# Substitutions in a minibinder against a helix-turn-helix protein

Target sequence: MDVRVNEPANYWHLINLPGNNQYEISIDGKVRKTFKNGKKKMLTPFRRKNKRNLFVKITIDGKAKDYTVFKLLVNTFVNEIPKGKVPYHKDLSIWNNHRDNIGFITREELGKLTARMSGKRKPVIKIDEAGRIVETYVSVREAGIRNNMSYQTIADRCHNRIKKPFALDGYNYQFEE

Starting binder sequence: MLTEDQKDDIELARDEFDEAVHLRLNAFYFAGNKSDEQREYLVKSLERVAETFVEKLKKILAQ

Backbone model:
Amino acid sequence: MDVRVNEPANYWHLINLPGNNQYEISIDGKVRKTFKNGKKKMLTPFRRKNKRNLFVKITIDGKAKDYTVFKLLVNTFVNEIPKGKVPYHKDLSIWNNHRDNIGFITREELGKLTARMSGKRKPVIKIDEAGRIVETYVSVREAGIRNNMSYQTIADRCHNRIKKPFALDGYNYQFEE
Amino acid sequence: MLTEDQKDDIELARDEFDEAVHLRLNAFYFAGNKSDEQREYLVKSLERVAETFVEKLKKILAQ
Repeated sequence: MDVRVNEPANYWHLINLPGNNQYEISIDGKVRKTFKNGKKKMLTPFRRKNKRNLFVKITIDGKAKDYTVFKLLVNTFVNEIPKGKVPYHKDLSIWNNHRDNIGFITREELGKLTARMSGKRKPVIKIDEAGRIVETYVSVREAGIRNNMSYQTIADRCHNRIKKPFALDGYNYQFEE
Repeated sequence: MLTEDQKDDIELARDEFDEAVHLRLNAFYFAGNKSDEQREYLVKSLERVAETFVEKLKKILAQ
């Protein structure tokens, strides 16, 4: 018997979008599409240039649209947003889309919180040749340590100085922003 | 005449193709300096994506 265990009960939930009967989001922010024959396709989240969130492309009634994963998470798992507050990632990481990471904060306090964090480090993402985000790091230094590469090797890729960035290890490295 | 399962398999293959193209273009747009080698790499990658899509269609239509 295969000892792999499926996700817990209630792990997948139908995304709360008009006309949607195929797309589901998990409690940790994974998104999938289920076809009539039961086959499932996991959606790969992506970043858009100059945007701070992760996106997935969802097609409903032939119309494709990019949605932020976090907005889908909130729309699906949150019944009511407290008056005067906005949802935010409690750990300030756009990569953590677990429902337990949804917090609520005033816009004023969110601005103060994110201002205190914005100058201290530049997060890095690792991508494969297909454009999939494989891993994330809080800094260039962490990315170097985790991949047995020098700071300069990672930094050169993040600054787009390398002509063949995938040639070294099959991956590229970019700043989150 | 296509079966319902073949229609679903084609839709799945189309979704995979669309996503693969979207991801590669999006990653390319992240690159700030687009060298000739990066452009060539993009084109080669998209050629492989197109080949994969056609091969999937051939298998589905042969059922």

The target comes from a protein/DNA complex and has catalytic and helix-turn-helix motifs. Helix 1 of the 63-residue binder runs along a basic surface formed by target Lys33, Lys39, Lys41 and Lys57, interspersed with the rings of Phe35 and Phe46. Helix 2 meets a second patch around target Glu129 and the loop from Lys163 to Phe166. All structures and outcomes here come from comparing predicted interfaces, and none is measured.

1. His22Pro + Tyr29Glu + Tyr41Phe is expected to be a weaker binder than the starting design, which remains the running best. Binder His22 originally rests on target Phe46, Tyr29 grazes target Lys49, and Tyr41 hydrogen-bonds to target Glu129. The variant cannot be placed reliably. Proline may disrupt helix 1, and phenylalanine lacks tyrosine's hydrogen-bonding hydroxyl.

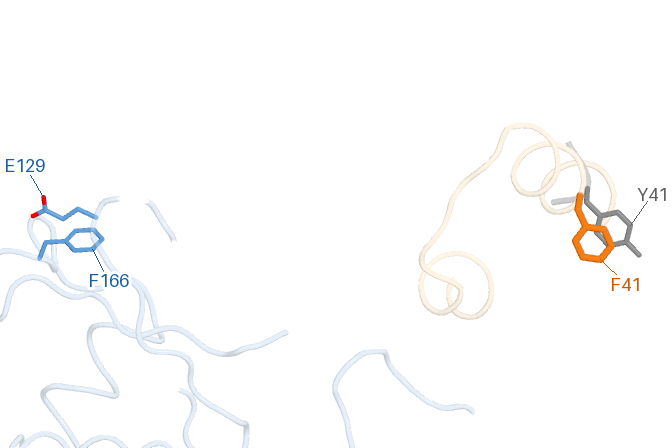
Tyr41Phe beside target Glu129 and Phe166, with the old side chain gray, the new one orange and target residues blue. Dashes in these pictures mark polar contacts in a single prediction; the text follows the consensus of the predictions, so the two can differ.

2. Asp8Val + Gln38Met is expected to be a much stronger binder and becomes the running best. In helix 1, Val8 gives up a hydrogen bond to the backbone of target Asn37 but reaches target Phe35. In helix 2, Met38 settles against target Pro165, where glutamine only brushed the loop. Together these nonpolar contacts seem to outweigh the lost hydrogen bonds, including those from binder Asp5 and Asp9 to target Asn37.

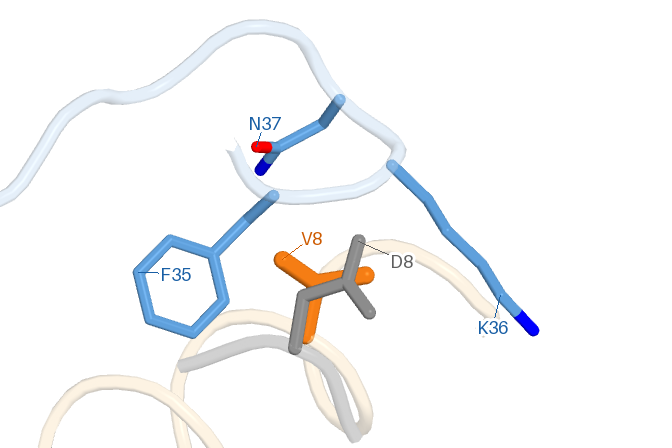
Asp8Val beside target Phe35, Lys36 and Asn37.

3. Glu19Pro + Met38Tyr gives what should be a much weaker binder in the prediction, and is dropped. Binder Glu19, midway along helix 1, forms a salt bridge with target Lys41 and hydrogen-bonds to the backbone of target Thr44. Proline can do neither and tends to kink helices, while tyrosine may fit poorly against target Pro165. No dependable complex emerges.

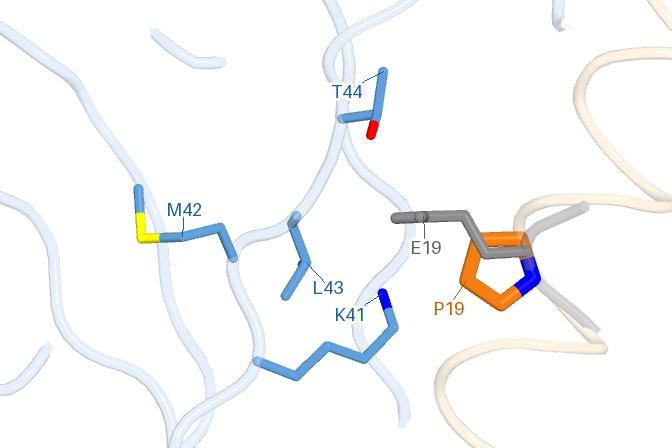
Glu19Pro overlaid on the earlier pose, near target Lys41 and Thr44.

4. With Glu11Ile + Leu23Ile, a much weaker binder is expected. In the running best, Glu11 lies against target Phe35, and Leu23 against target Thr44 and Phe46. The variant's position is uncertain, but removing an acid near a basic surface and adding two β-branched residues to helix 1 could both be costly.

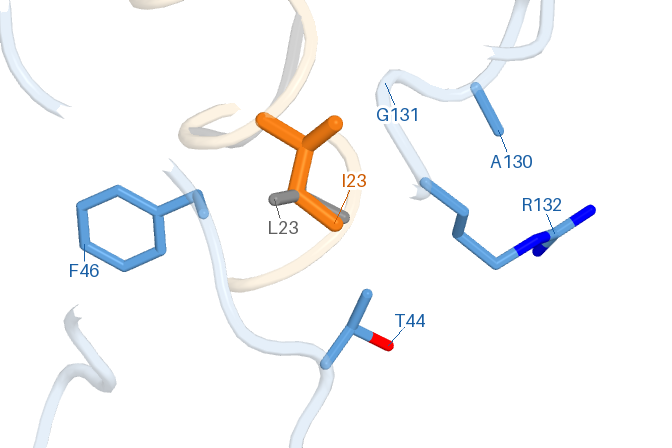
Leu23Ile overlaid on the earlier pose, near target Thr44, Phe46 and Ala130.

5. Asp5Trp + Glu19Thr is expected to be a far weaker binder. Binder Asp5 only skims target Asn37, whereas Glu19 engages target Lys41 and Thr44. Short, neutral threonine is therefore the likelier culprit, although without a trustworthy pose the bulky tryptophan cannot be cleared.

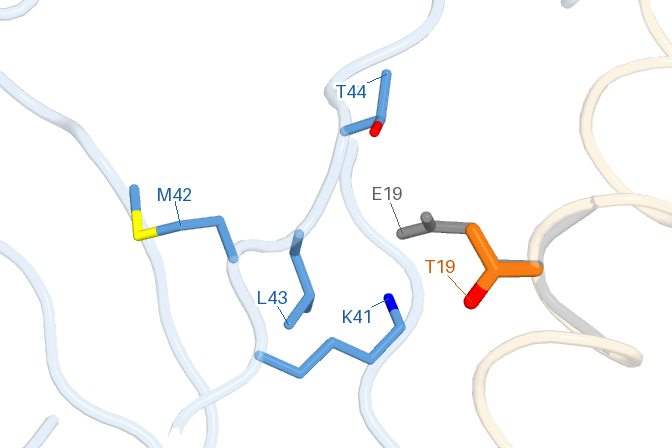
Glu19Thr overlaid on the earlier pose, near target Lys41 and Thr44.

6. Val8Asp + Tyr41Phe + Ser45Ala yields a predicted weaker binder, so the round 2 design stays. Binder Asp8 still touches target Asn37 but loses target Phe35, and Phe41 fails to keep tyrosine's contacts with target Glu129 and Phe166. Binder position 45 has no lasting contact either way. New bonds from binder Asp15 to target Lys41 apparently do not repay the lost packing.

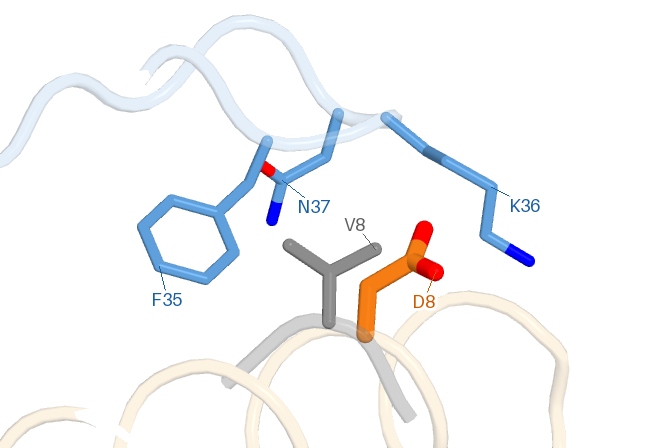
Val8Asp beside target Phe35, Lys36 and Asn37.

7. His22Asn + Tyr41His is expected to be a stronger binder, and both substitutions are carried forward. Binder Asn22 lets go of target Phe46 and Lys57, while His41 keeps tyrosine's partners, target Glu129 and Phe166. Elsewhere, binder Phe30 gains target Arg47 and binder Leu23 loses target Phe46. These contacts do not clearly explain the improvement.

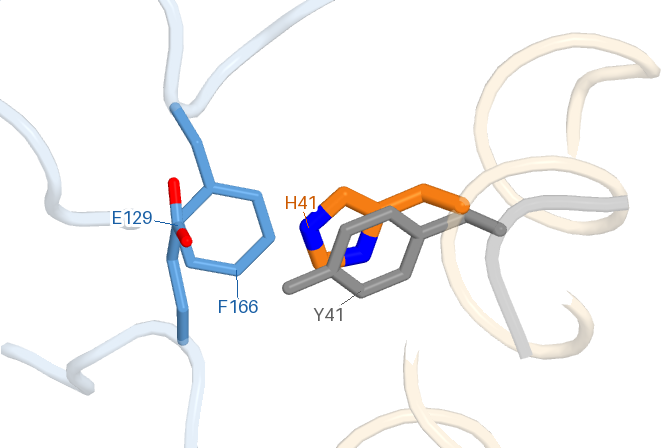
Tyr41His beside target Glu129 and Phe166.

8. A much weaker binder is expected from Glu11Asp + Arg24His. Binder Asp11 stays on target Phe35 but loses the salt bridge to target Lys33, plausibly because it is one carbon shorter. Binder His24 touches target Ala130 as arginine did, while Met38 comes away from target Pro165. Either substitution could contribute.

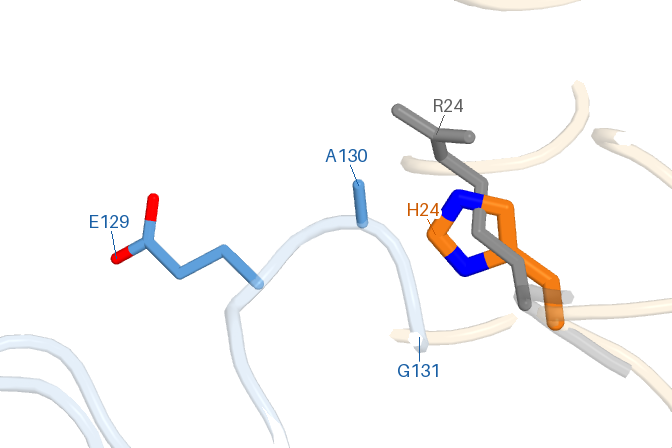
Arg24His beside target Glu129, Ala130 and Gly131.

9. Asp9Tyr + Leu12Trp + Glu16Asp is expected to be a much weaker binder. In the running best, Asp9 pairs with target Lys39, Leu12 nestles among target Phe35, Lys39 and Lys41, and Glu16 lies along target Lys41. The variant finds no convincing placement, perhaps because tryptophan overfills leucine's space while tyrosine removes a charge pair.

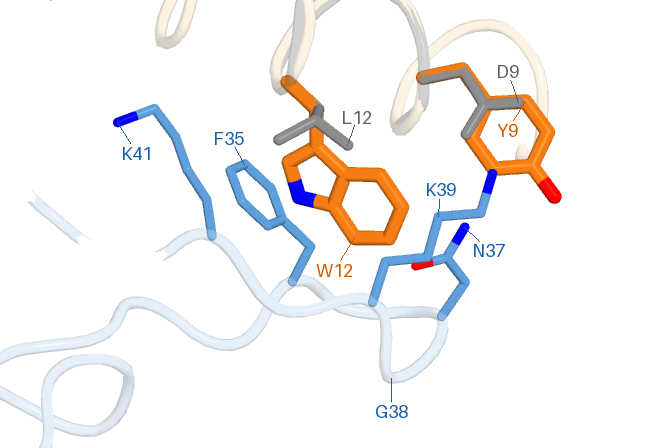
Leu12Trp + Asp9Tyr overlaid on the earlier pose, near target Phe35, Lys39 and Lys41.

10. For Leu12Phe + Glu16Leu + Glu37Asp, the prediction is a far weaker binder. A ring again replaces binder Leu12, and an acid disappears beside target Lys41. In helix 2, the side chain lying on target Lys163 and Lys164 is shortened. Crowding at binder position 12 would fit the previous round, but the complex is too uncertain to show it.

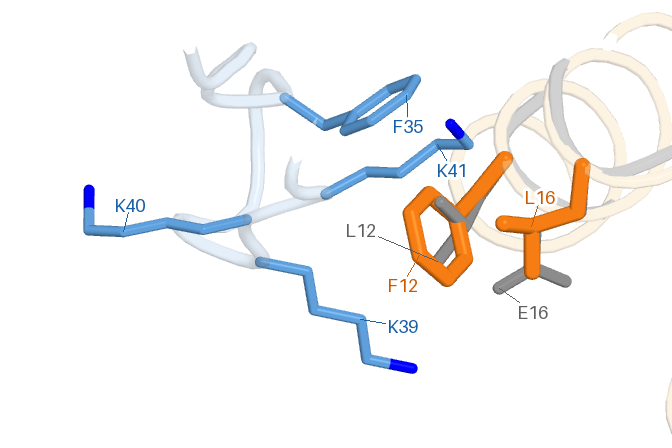
Leu12Phe + Glu16Leu overlaid on the earlier pose, near target Phe35, Lys39 and Lys41.

11. Val8Asp + Asn22His is expected to be a weaker binder, leaving the round 7 design in place. Binder Asp8 hydrogen-bonds to the backbone of target Lys36 and Asn37, and His22 returns to target Phe46. As in round 6, aspartate abandons target Phe35, suggesting that covering this ring is worth more than the added polar contacts.

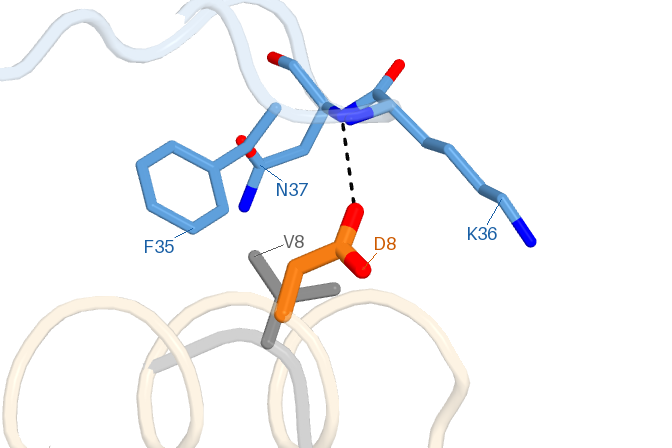
Val8Asp near target Phe35, Lys36 and Asn37.

12. Asp5Asn + Tyr29Glu + Ala31Ser makes an expected stronger binder and the new running best. Binder Asn5 hydrogen-bonds to target Asn37, which aspartate hardly reached. At the other end of helix 1, Glu29 keeps the contact with target Lys49 and brings a complementary charge, though no salt bridge appears. Binder Ser31 gains a backbone hydrogen bond to target Asn160, and binder Phe30 adds target Ile125. The benefit may be shared among these changes.

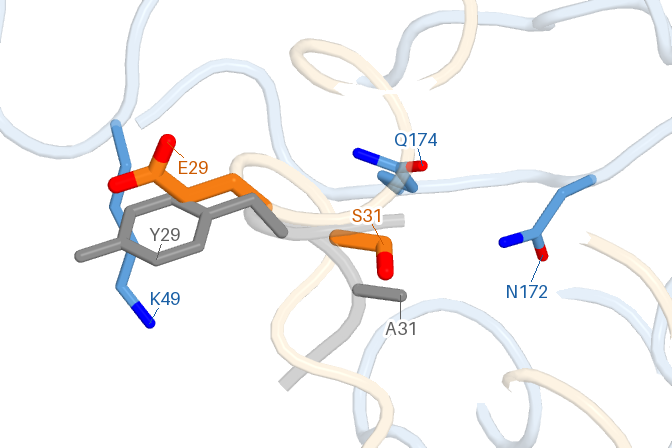
Ala31Ser + Tyr29Glu with target Lys49, Asn172 and Gln174.

13. Ala50Gly + Lys56Glu + Lys59Glu is expected to be a much weaker binder. None of these helix 2 positions has a persistent target contact, yet the variant cannot be docked with confidence. The cause may be indirect: glycine can destabilize a helix, and two charge reversals make an acidic binder still more negative.

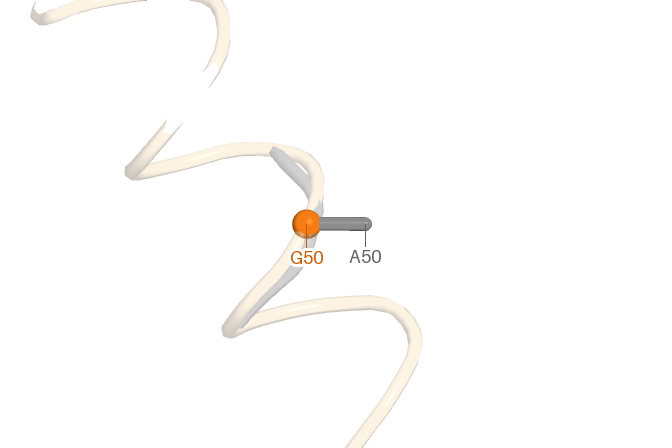
Ala50Gly overlaid on the earlier pose, with no target residue close enough to draw.

14. Glu19Ala + Asn33Met is predicted to give a far weaker binder. Alanine removes the carboxylate that bonds to target Lys41 and to both the backbone and side chain of target Thr44. Methionine replaces a binder loop residue that touches target Asn160 and hydrogen-bonds to the backbone of target Ile162. Either loss might account for the unreliable pose.

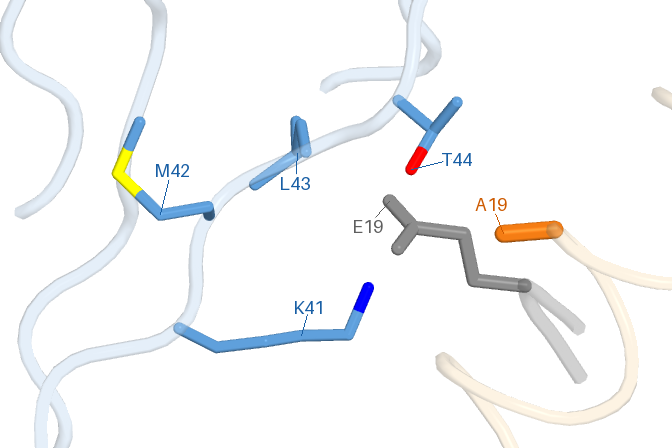
Glu19Ala beside target Lys41, Met42, Leu43 and Thr44.

15. From Glu19His + Ser35Glu, expect a much weaker binder. Histidine lacks the negative charge that suits target Lys41. In the binder loop, small Ser35 hydrogen-bonds to the backbone of target Lys163, an arrangement that glutamate may be too long to copy. The variant's own contacts remain unresolved.

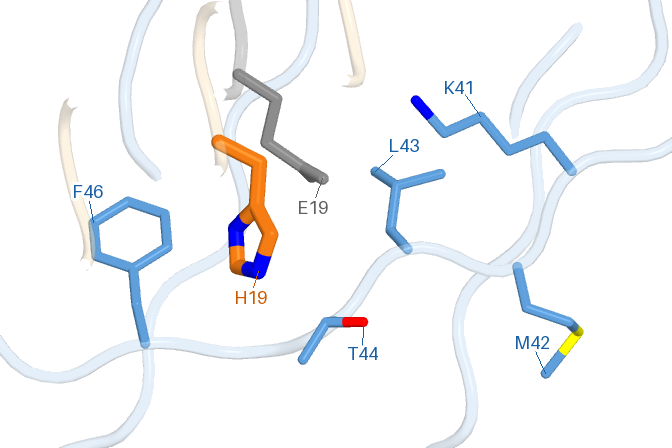
Glu19His beside target Lys41, Thr44 and Phe46.

16. Asn22Phe + Arg24His + Glu29Gln is expected to be a weaker binder. Binder Phe22 gains packing against target Phe46 and Lys57, and His24 adds a hydrogen bond to the backbone of target Glu129. However, binder Gln29 leaves target Lys49, Asp18 loses its salt bridge to target Lys57, and Leu12 loses target Lys41. The new contacts seem to come at the expense of better ones.

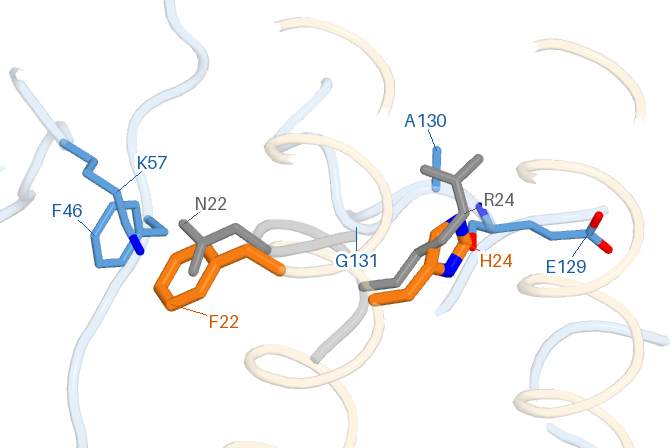
Arg24His + Asn22Phe with target Phe46, Lys57, Glu129 and Ala130.

17. Glu19Ser + Asn22Thr is modelled as a much weaker binder. Binder Asn22 only grazes target Phe46, so the more evident loss is Glu19's hold on target Lys41 and Thr44. Serine can hydrogen-bond but probably lacks the reach and charge needed here. No credible pose is found.

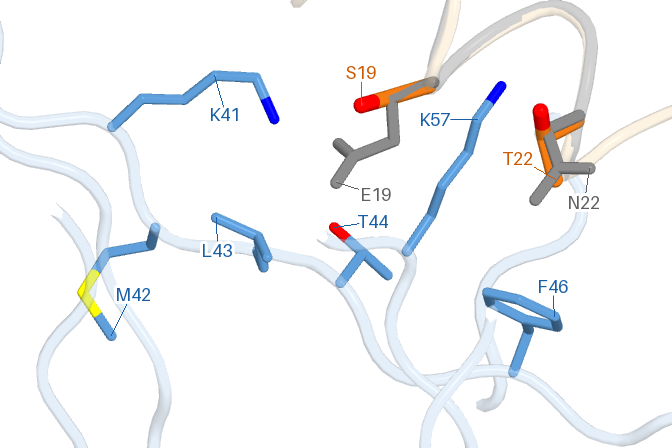
Glu19Ser + Asn22Thr overlaid on the earlier pose, near target Lys41, Thr44, Phe46 and Lys57.

18. Leu23Asp + Ala27Ile is expected to be a much weaker binder. Binder Leu23 sits against target Thr44 and Phe46, whereas aspartate only brushes target Phe46 and Gly131. Binder Ile27 makes no better contact than alanine did. Binder Phe30 also loses target Ile125, and Glu37 loses target Lys163. A charge in a largely nonpolar spot is a plausible cause.

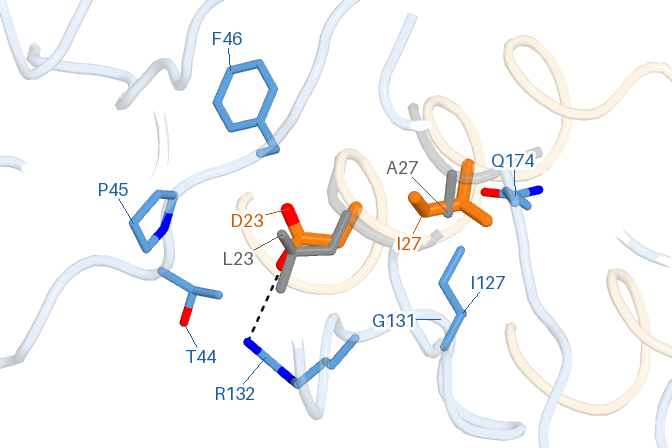
Leu23Asp + Ala27Ile with target Thr44, Phe46, Ile127 and Gly131.

The overall best is the round 12 design, carrying Asp5Asn + Asp8Val + His22Asn + Tyr29Glu + Ala31Ser + Gln38Met + Tyr41His. Its interface is predicted with confidence, and it is expected to be a much stronger binder than the start.

Final binder sequence: MLTENQKVDIELARDEFDEAVNLRLNAFEFSGNKSDEMREHLVKSLERVAETFVEKLKKILAQ

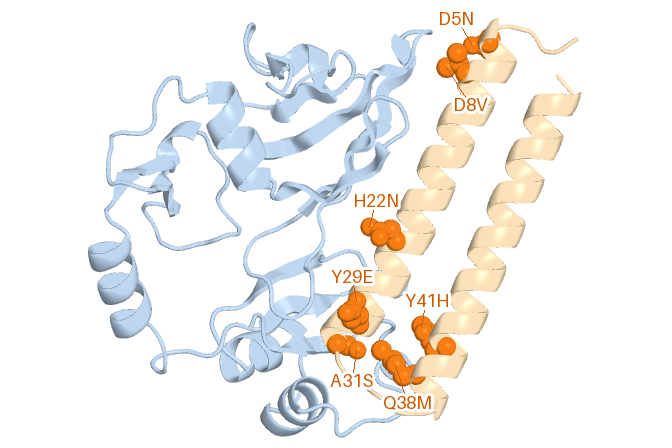
The final complex, with the target pale blue, the binder pale orange and side chains that differ from the start as orange spheres.

The predictions favor a binder whose helix 1 matches the target's lysines with acids. Binder Asp9, Asp15, Asp18 and Glu19 pair with target Lys39, Lys33, Lys57 and Lys41, respectively. Glu19 has the most consistent support, since every variant lacking it fares much worse, although each carries another substitution too. Among the acids, moderately sized aliphatic side chains are favored, with binder Val8 and Leu12 on target Phe35 and binder Leu23 on target Phe46. Farther along, the ring of binder Phe30 meets target Arg47, Arg48 and Ile125.

At the second patch, the favored design places small polar residues at binder positions 31, 33 and 35, along the target loop from Asn160 to Lys163. Flexible, nonpolar binder Met38 covers target Pro165 and Phe166, and binder His41 lies against target Glu129 and Phe166.

Because substitutions always come in groups here, the cautions are inferences. In the binder, the predictions argue against proline or glycine within the helices, aromatic residues at position 12, aspartate at 8, 11 or 23, phenylalanine at 41, and replacing Glu19. They also suggest judging each new contact by what is lost elsewhere when it forms.